Student: The target is conjugal transfer protein TraD from Candidatus Binataceae.

Target sequence: MSNNANAIQNGNGNGHHSHEQGLRVHHLANLGGLIAIAGLDLEPPDFLLGALLSVAEEARKLRAEQRAQVASIGRKKLDERATGKRAWKSWQRARDLHALTLSTNQVRDIIEALGGHAPESPAHLVLALSQALTEAADEAN

Starting minibinder: MFVTLYFSPPPPRMPRTPLEFLREFLRSLSGLRLTIVSEGEVPEEEREIAEGFIEVVARVAAERR

Computed backbone of the complex, before any changes:
């Protein structure tokens, strides 16, 4: 496993080559992350390569507008991951708190954003929030 | 007034999507309470958690469109 990284280093004895090899290895690792985000990191290598070759052939035919449309799909997925990652880190840091505090206005906004009806009475907000969150998580839509 | 959601520590695996985050959060949820809290400031750590949670909700809502 680590042998591949060592082989790369052994192939470059020159200082300029070593610097360029370090940047290339980092770049390749970042690209591997995109494969994992796409859900393909557990595919057999021969299938993954074949799929990428097919995608590359099609990508070379795309016009700028088509490339921008494809890029927007990737940007949306990256934004979704970043959102979840930030919330997750905040949640981990709050371990000792074991609590999340929302104003009643924030609760109403959440309920309505999820398609629920935000009650006027604060006494009913807890149930309405619980229902809206449960429905959203159950993929009822 | 405020609503406080109580939860257990998050699972070790990072959620991949806002919807997956919401499911894990609900699984960890142990209670909700309406509280009368002074109109003072919410601690910064709690505020950051709330902002992250609200952003997750916004993304889930947007996906349903």
């Amino acid at each position: 496993m680590s042998n591949n990284a060592n082989a790369i280093q052994n192939g470059n004895g020159n200082g300029h080559h070593s610097h360029e090899q370090g940047l290339r290895v980092h770049h390749l690792a970042n690209l591997g992350g995109l494969i994992a985000i796409a859900g393909l990191d557990l595919e057999p290598p021969d299938f993954l390569l074949g799929a990428l070759l097919s995608v590359a052939e099609e990508a070379r035919k795309l016009r700028a507008e088509q490339r921008a449309q494809v890029a927007s799909i990737g940007r949306k997925k990256l934004d979704e991951r970043a959102t979840g990652k930030r919330a997750w880190k905040s949640w981990q840091r709050a371990r000792d708190l074991h609590a999340l505090t929302l104003s009643t206005n924030q609760v109403r906004d959440i309920i309505e954003a999820l398609g629920g009806h935000a009650p006027e009475s604060p006494a009913h907000l807890v149930l309405a929030l619980s229902q809206a969150l449960t429905e959203a998580a159950d993929e009822a839509n | 007034m405020f609503v406080t959601l109580y939860f257990s520590p998050p699972p070790p695996r990072m959620p991949r999507t806002p919807l997956e985050f919401l499911r894990e959060f609900l699984r960890s949820l142990s209670g909700l309470r309406l509280t009368i809290v002074s109109e003072g400031e919410v601690p910064e750590e709690e505020r950051e958690i709330a902002e992250g949670f609200i952003e997750v909700v916004a993304r889930v809502a947007a996906e349903r469109r």

All structures and binding outcomes here are predicted, not measured.

Estimate whether the binder swaps L22A and F53Y improve, impair or maintain binding.

Tutor: They likely impair it. In helix 1, L22 rests against target A136 and A137, while F53 in helix 2 meets target L100, I110 and L133. The new design cannot be placed reliably. Trimming leucine or burying a hydroxyl among nonpolar residues could each be responsible. The starting design remains the parent, the best so far.

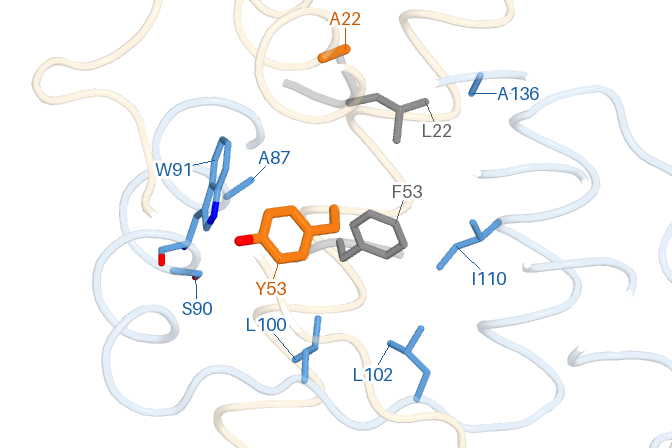
F53Y and L22A near target L100, I110 and A136, with old side chains gray, new ones orange and target residues blue. Dashes in these pictures mark polar contacts in a single prediction; only those that persist from model to model count as bonds in the text.

Student: Can S28N with R59E be regarded as beneficial?

Tutor: No, the pair is predicted to be inconsequential, and the parent stays. N28 in helix 1 touches target W91 as serine does. In helix 2, E59 loses arginine's hydrogen bond to target T83, which suggests that bond is dispensable.

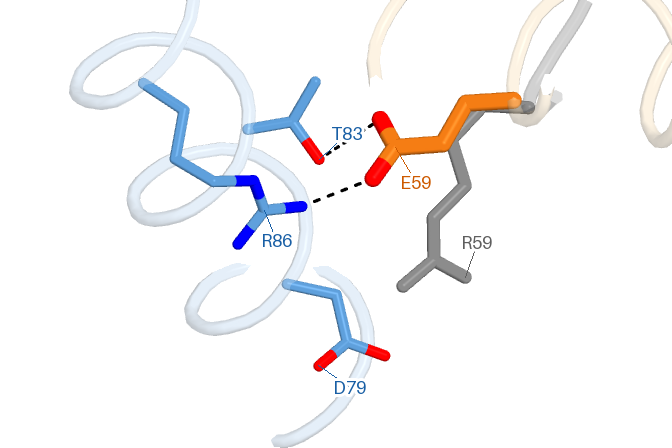
R59E beside target D79, T83 and R86.

Student: I'm thinking about A50H. Worth it?

Tutor: Probably not; binding is predicted to fall. A50 in helix 2 only grazes target L100, T101 and L102, and histidine leaves no dependable bound arrangement. There may be little room for a ring against that target strand.

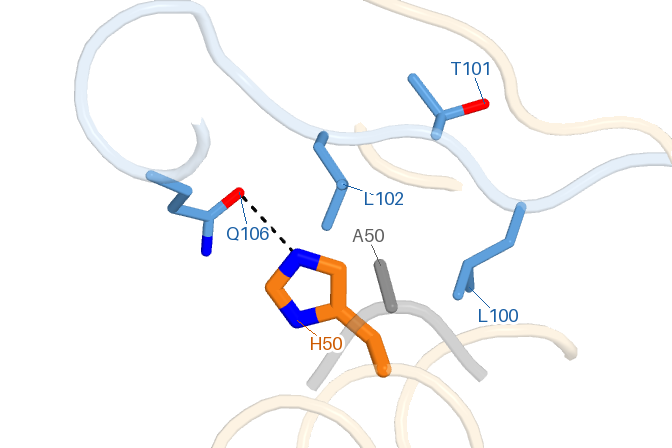
A50H near target L100, T101, L102 and Q106.

Student: Is binding worse or better with L19W and R33N?

Tutor: Worse, by prediction. L19 in helix 1 lies against target A137, while R33 in strand 2 just brushes target V126. The design's position on the target becomes uncertain. Tryptophan may be too bulky, but neither swap is tested alone.

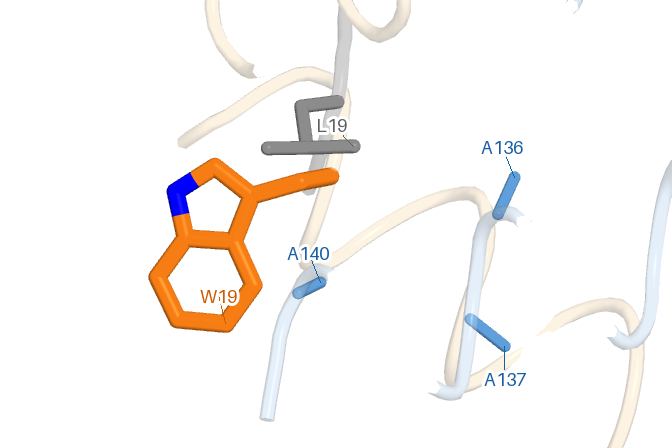
L19W near target A136, A137 and A140.

Student: Does L26F improve, impair or maintain binding?

Tutor: It likely impairs it. L26 in helix 1 sits against target L133, and no convincing complex emerges with phenylalanine. Both side chains are hydrophobic, so shape probably matters here.

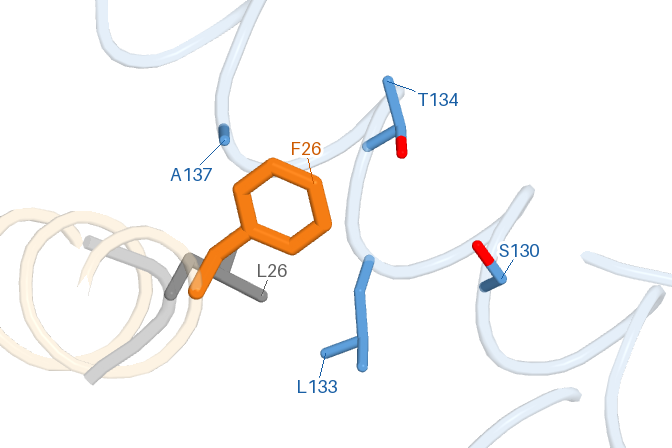
L26F beside target S130, L133, T134 and A137.

Student: Would L32I with V37L count as beneficial?

Tutor: Yes, a benefit is predicted, and this design becomes the parent. In strand 2, I32 keeps leucine's contact with target V126 and trades L129 for S130. Loop residue L37 just reaches target T101, where valine has no lasting contact. Binder T4 also gains a hydrogen bond to target T101, binder L5 meets target L102, and the backbone of binder S8 bonds to target W91. The pair may seat strand 1 better.

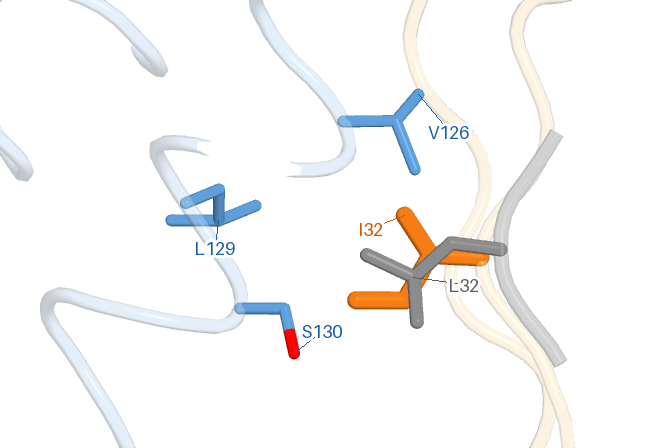
L32I against target V126, L129 and S130.

Student: Are M14E and E46N worth making?

Tutor: Probably, yes. A gain in binding is predicted, and both carry forward. Loop residue E14 lies against target K85 and W88, as methionine does. In helix 2, E46 touches target L97, A99 and L100 and hydrogen-bonds to T101, whereas N46 concentrates on T101, bonding to its backbone. Binder S8 loses its bond. An acid near the target's lysine may help, as may the shorter amide, but their contributions cannot be separated.

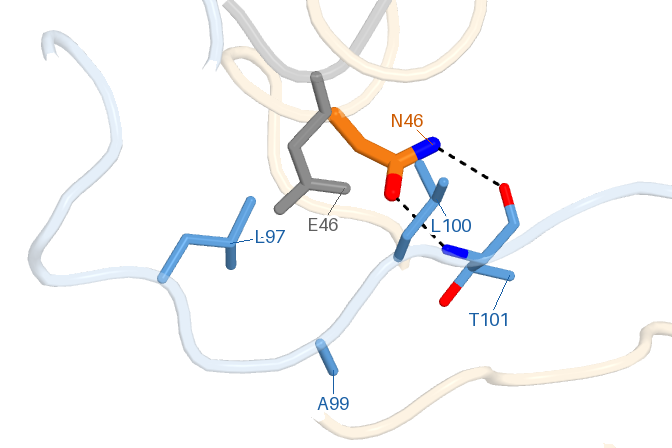
E46N beside target L97, A99, L100 and T101.

Student: Is binding worse or better with L26P and F53L?

Tutor: Far worse, in the prediction. P26 still touches target L133 and adds A137, but proline lacks the backbone hydrogen that helix 1 would normally use. L53 keeps target I110 while losing phenylalanine's contacts with L100 and L133. A strained helix, an underfilled hydrophobic patch or both could explain the drop.

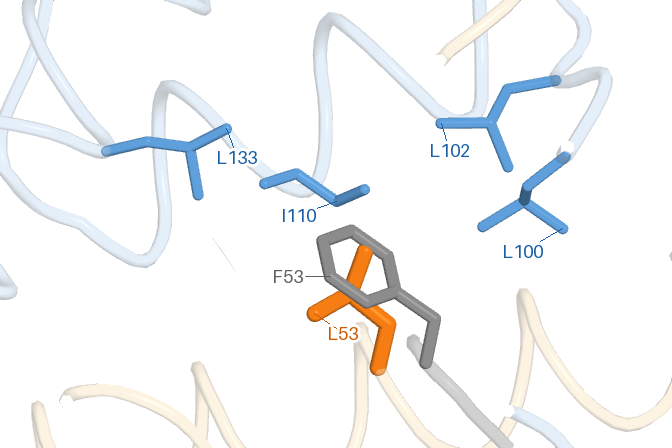
F53L among target L100, L102, I110 and L133.

Student: Estimate what F25W with E55A does to binding.

Tutor: It likely maintains it, so the parent stays. W25 in helix 1 covers target W91 and L100 just as phenylalanine does. A55 in helix 2 gives up glutamate's salt bridge with target R86. That bridge seems to matter little, unless the larger ring offsets its loss.

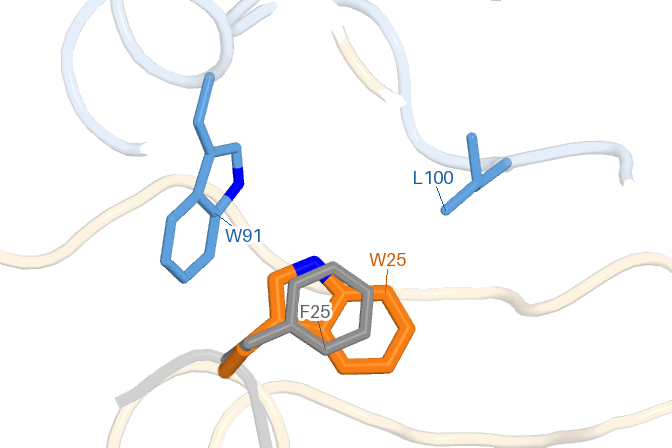
F25W against target W91 and L100.

Student: Can P12R with R64I be regarded as beneficial?

Tutor: No, it is computed to make little difference. Loop position 12 only skims target W88 and Q92 with either residue. At the end of helix 2, I64 loses arginine's hydrogen bond to the target L114 backbone and its salt bridge with E139. Water may compete for such polar contacts, limiting their value.

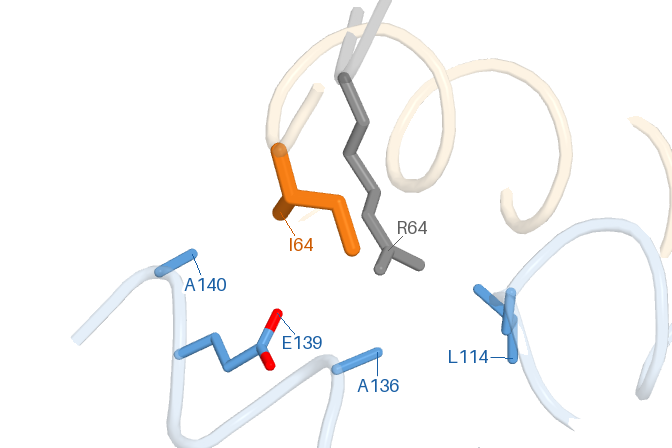
R64I near target L114, A136, E139 and A140.

Student: I'm considering T17V and A61N. Worth it?

Tutor: Probably not; predicted binding falls sharply. Loop position 17 has no persistent target contact either way. In helix 2, N61 keeps alanine's contact with target A113, bonds to its backbone and also touches L114. Meanwhile binder L5, P9 and P43 lose contact with target L129, H98 and L97, respectively. The local contacts do not explain so large a loss, and an added hydrogen bond clearly guarantees nothing.

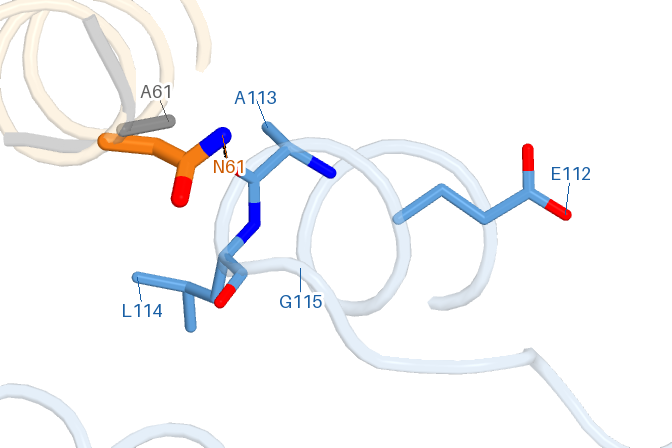
A61N beside target E112, A113, L114 and G115.

Student: Do L19H and E63Y make binding worse or better?

Tutor: Much worse, as modelled. H19 loses leucine's contact with target A137. Y63 in helix 2 removes a negative charge near target E80 but finds no stable partner. The binder shifts, and its F2 leaves target L102 and S103. Both designs that replace L19 fare badly, hinting that leucine helps position helix 1, though each includes a second swap.

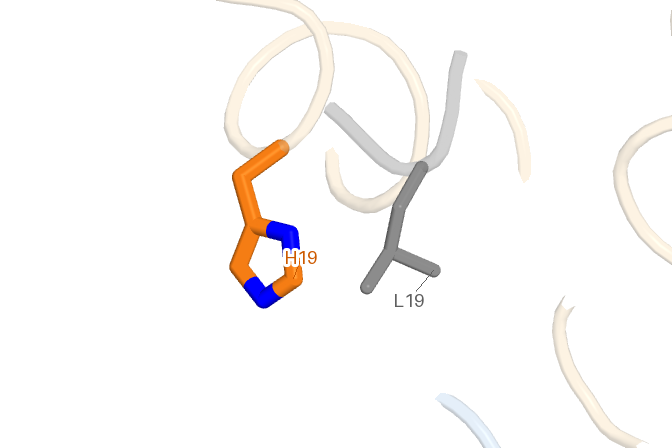
L19H, with the old binder laid onto the new pose and no target residue near enough to draw.

Student: Estimate whether I49F improves, impairs or maintains binding.

Tutor: It likely improves it, and F49 joins the parent. This helix 2 position touches target S90, W91, A94 and L100 before and after, so the ring presumably fits the same largely nonpolar hollow better. Elsewhere, binder P10 reaches target R95, the backbone of binder P11 bonds to target Q92, and binder E14 forms a salt bridge with target R81.

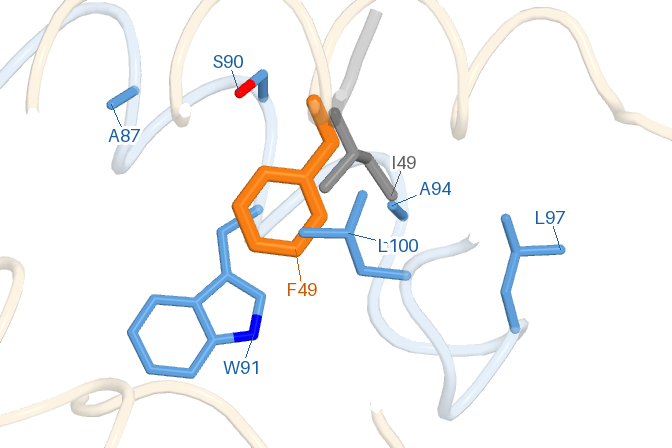
I49F among target S90, W91, A94 and L100.

Student: Are E24P and E45M beneficial for engaging the target?

Tutor: No, they are expected to be neutral, and neither is kept. Position 24 in helix 1 hardly meets target W91 in either form. In helix 2, M45 retains glutamate's contact with target A94 and exchanges R93 for L97, a reasonable nonpolar match that brings no evident advantage.

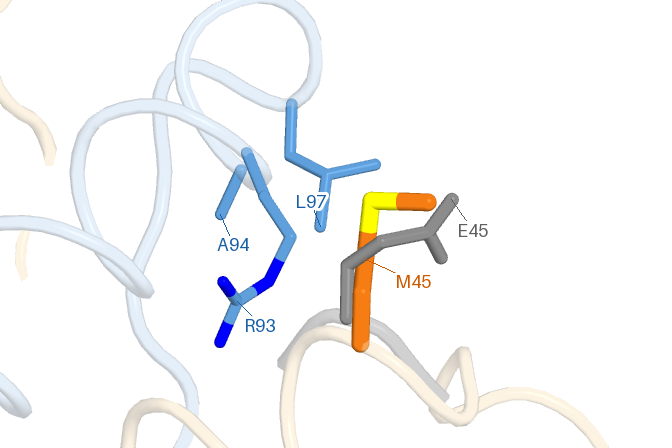
E45M beside target R93, A94 and L97.

Student: What about A50F with V57M? Worth it?

Tutor: Probably not; a large loss of binding is predicted. F50 presses against target Q106 and I110, where alanine makes only glancing contacts. Further along helix 2, M57 keeps target L114 but loses valine's contact with I110, and binder F25 parts from target L100. As with A50H, bulk at position 50 may crowd the helix, although V57M could share the blame.

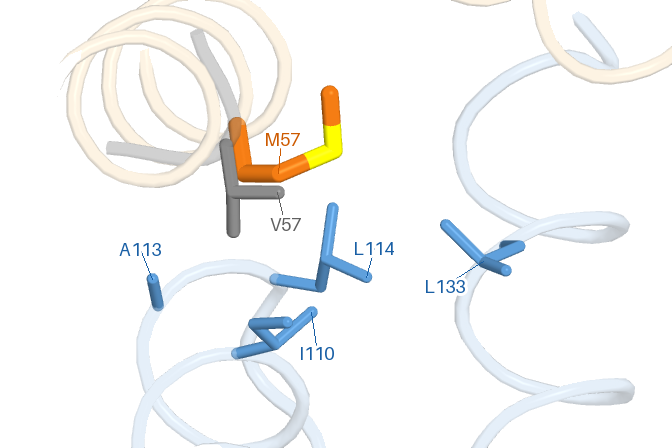
V57M near target I110, A113, L114 and L133.

Student: Is binding worse or better with P10F?

Tutor: Neither; predicted binding is about unchanged. The loop proline lies against target W91, Q92 and R95, whereas phenylalanine holds no consistent contact. Binder P11 also loses its backbone hydrogen bonds to target W88 and Q92. This stretch of loop apparently contributes less than its contacts suggest.

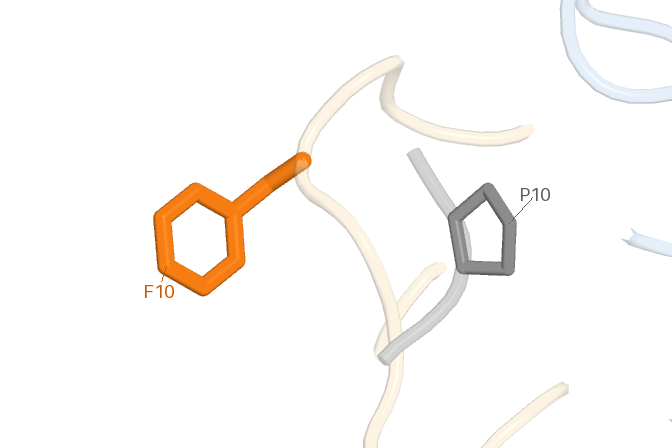
P10F, with the old binder overlaid on the new pose and no target residue close enough to show.

Student: Does R16S improve, impair or maintain binding?

Tutor: It likely maintains it. Both residues at this loop position merely brush target R81. The salt bridge from binder E14 to R81 disappears, as it does with P10F, so it is unlikely to be essential.

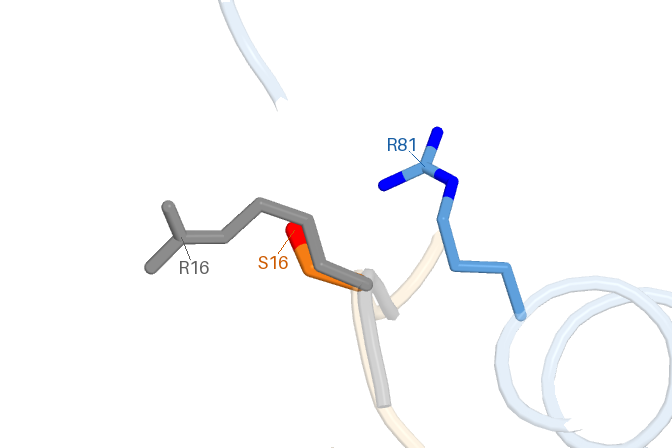
R16S near target R81.

Student: Can N46E with F49L be called beneficial?

Tutor: No, the predicted effect is negligible, and the parent stays. E46 keeps the bond to the target T101 backbone, adds another to T101 and touches L97 and L100. L49 meets target S90, W91, A94 and L100, as phenylalanine does. So neither asparagine nor an aromatic ring is strictly required. Perhaps leucine and phenylalanine both fit better than isoleucine, which branches nearer the backbone, or perhaps the swaps offset each other.

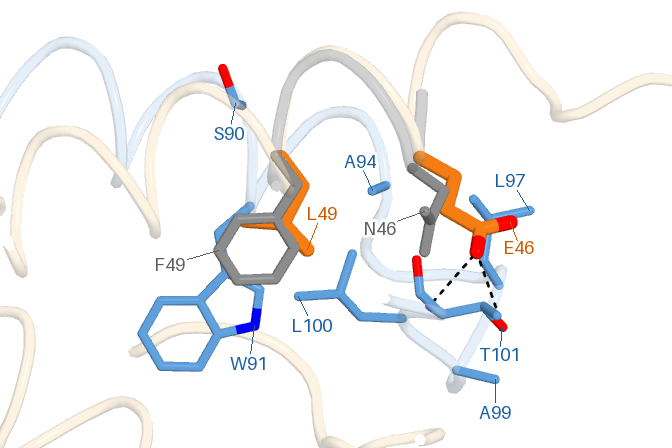
F49L and N46E near target W91, A94, L100 and T101.

Student: I'm thinking about P12M and L34V. Worth it?

Tutor: Not for binding; no change is expected. M12 grazes target W88 as proline does. In strand 2, the shorter V34 loosens leucine's contact with target P122 and only skims V126, apparently at little cost.

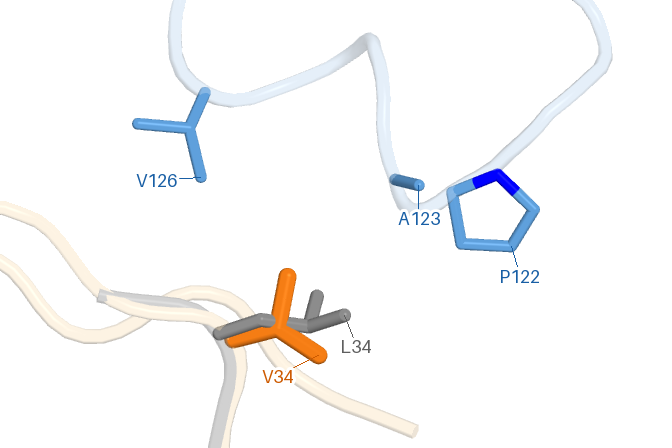
L34V near target P122, A123 and V126.

Student: Which design is best overall?

Tutor: The parent carrying M14E, L32I, V37L, E46N and I49F. Its predicted binding is far better than the starting design's, and its interface is modelled with confidence.

Final sequence: MFVTLYFSPPPPREPRTPLEFLREFLRSLSGIRLTILSEGEVPEENREFAEGFIEVVARVAAERR

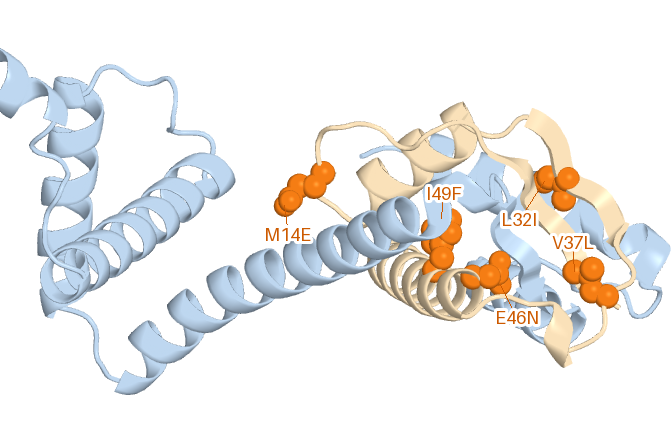
The whole final complex, with the target pale blue, the binder pale orange and side chains that differ from the start as orange spheres.

Student: What does this target want from a binder?

Tutor: The predictions favor a paired strand supported by closely fitted hydrophobic side chains. Binder V3, L5 and F7 form backbone hydrogen bonds with target L102, L100 and H98. In helix 1, aromatic F21 and F25 lie against target W91, while L19, L22 and L26 follow the target helix around L133 to A137. In helix 2, F49 sits by target W91 and L100, and F53, I54 and V57 gather around target I110.

Single swaps give the clearest preferences: leucine over phenylalanine at binder position 26, phenylalanine over isoleucine at 49, and small alanine over histidine at 50. Paired swaps favor I32 with L37 and E14 with N46. Less directly, they argue for keeping L19, L22, F53, V57 and A61.

The predictions discourage bulk at 50, a ring or proline at 26, and thinning the nonpolar contacts of either helix. They are more forgiving at binder loop positions 10, 12 and 16, and at the charged positions 55, 59 and 64, where designs lose salt bridges or hydrogen bonds with little change in predicted binding.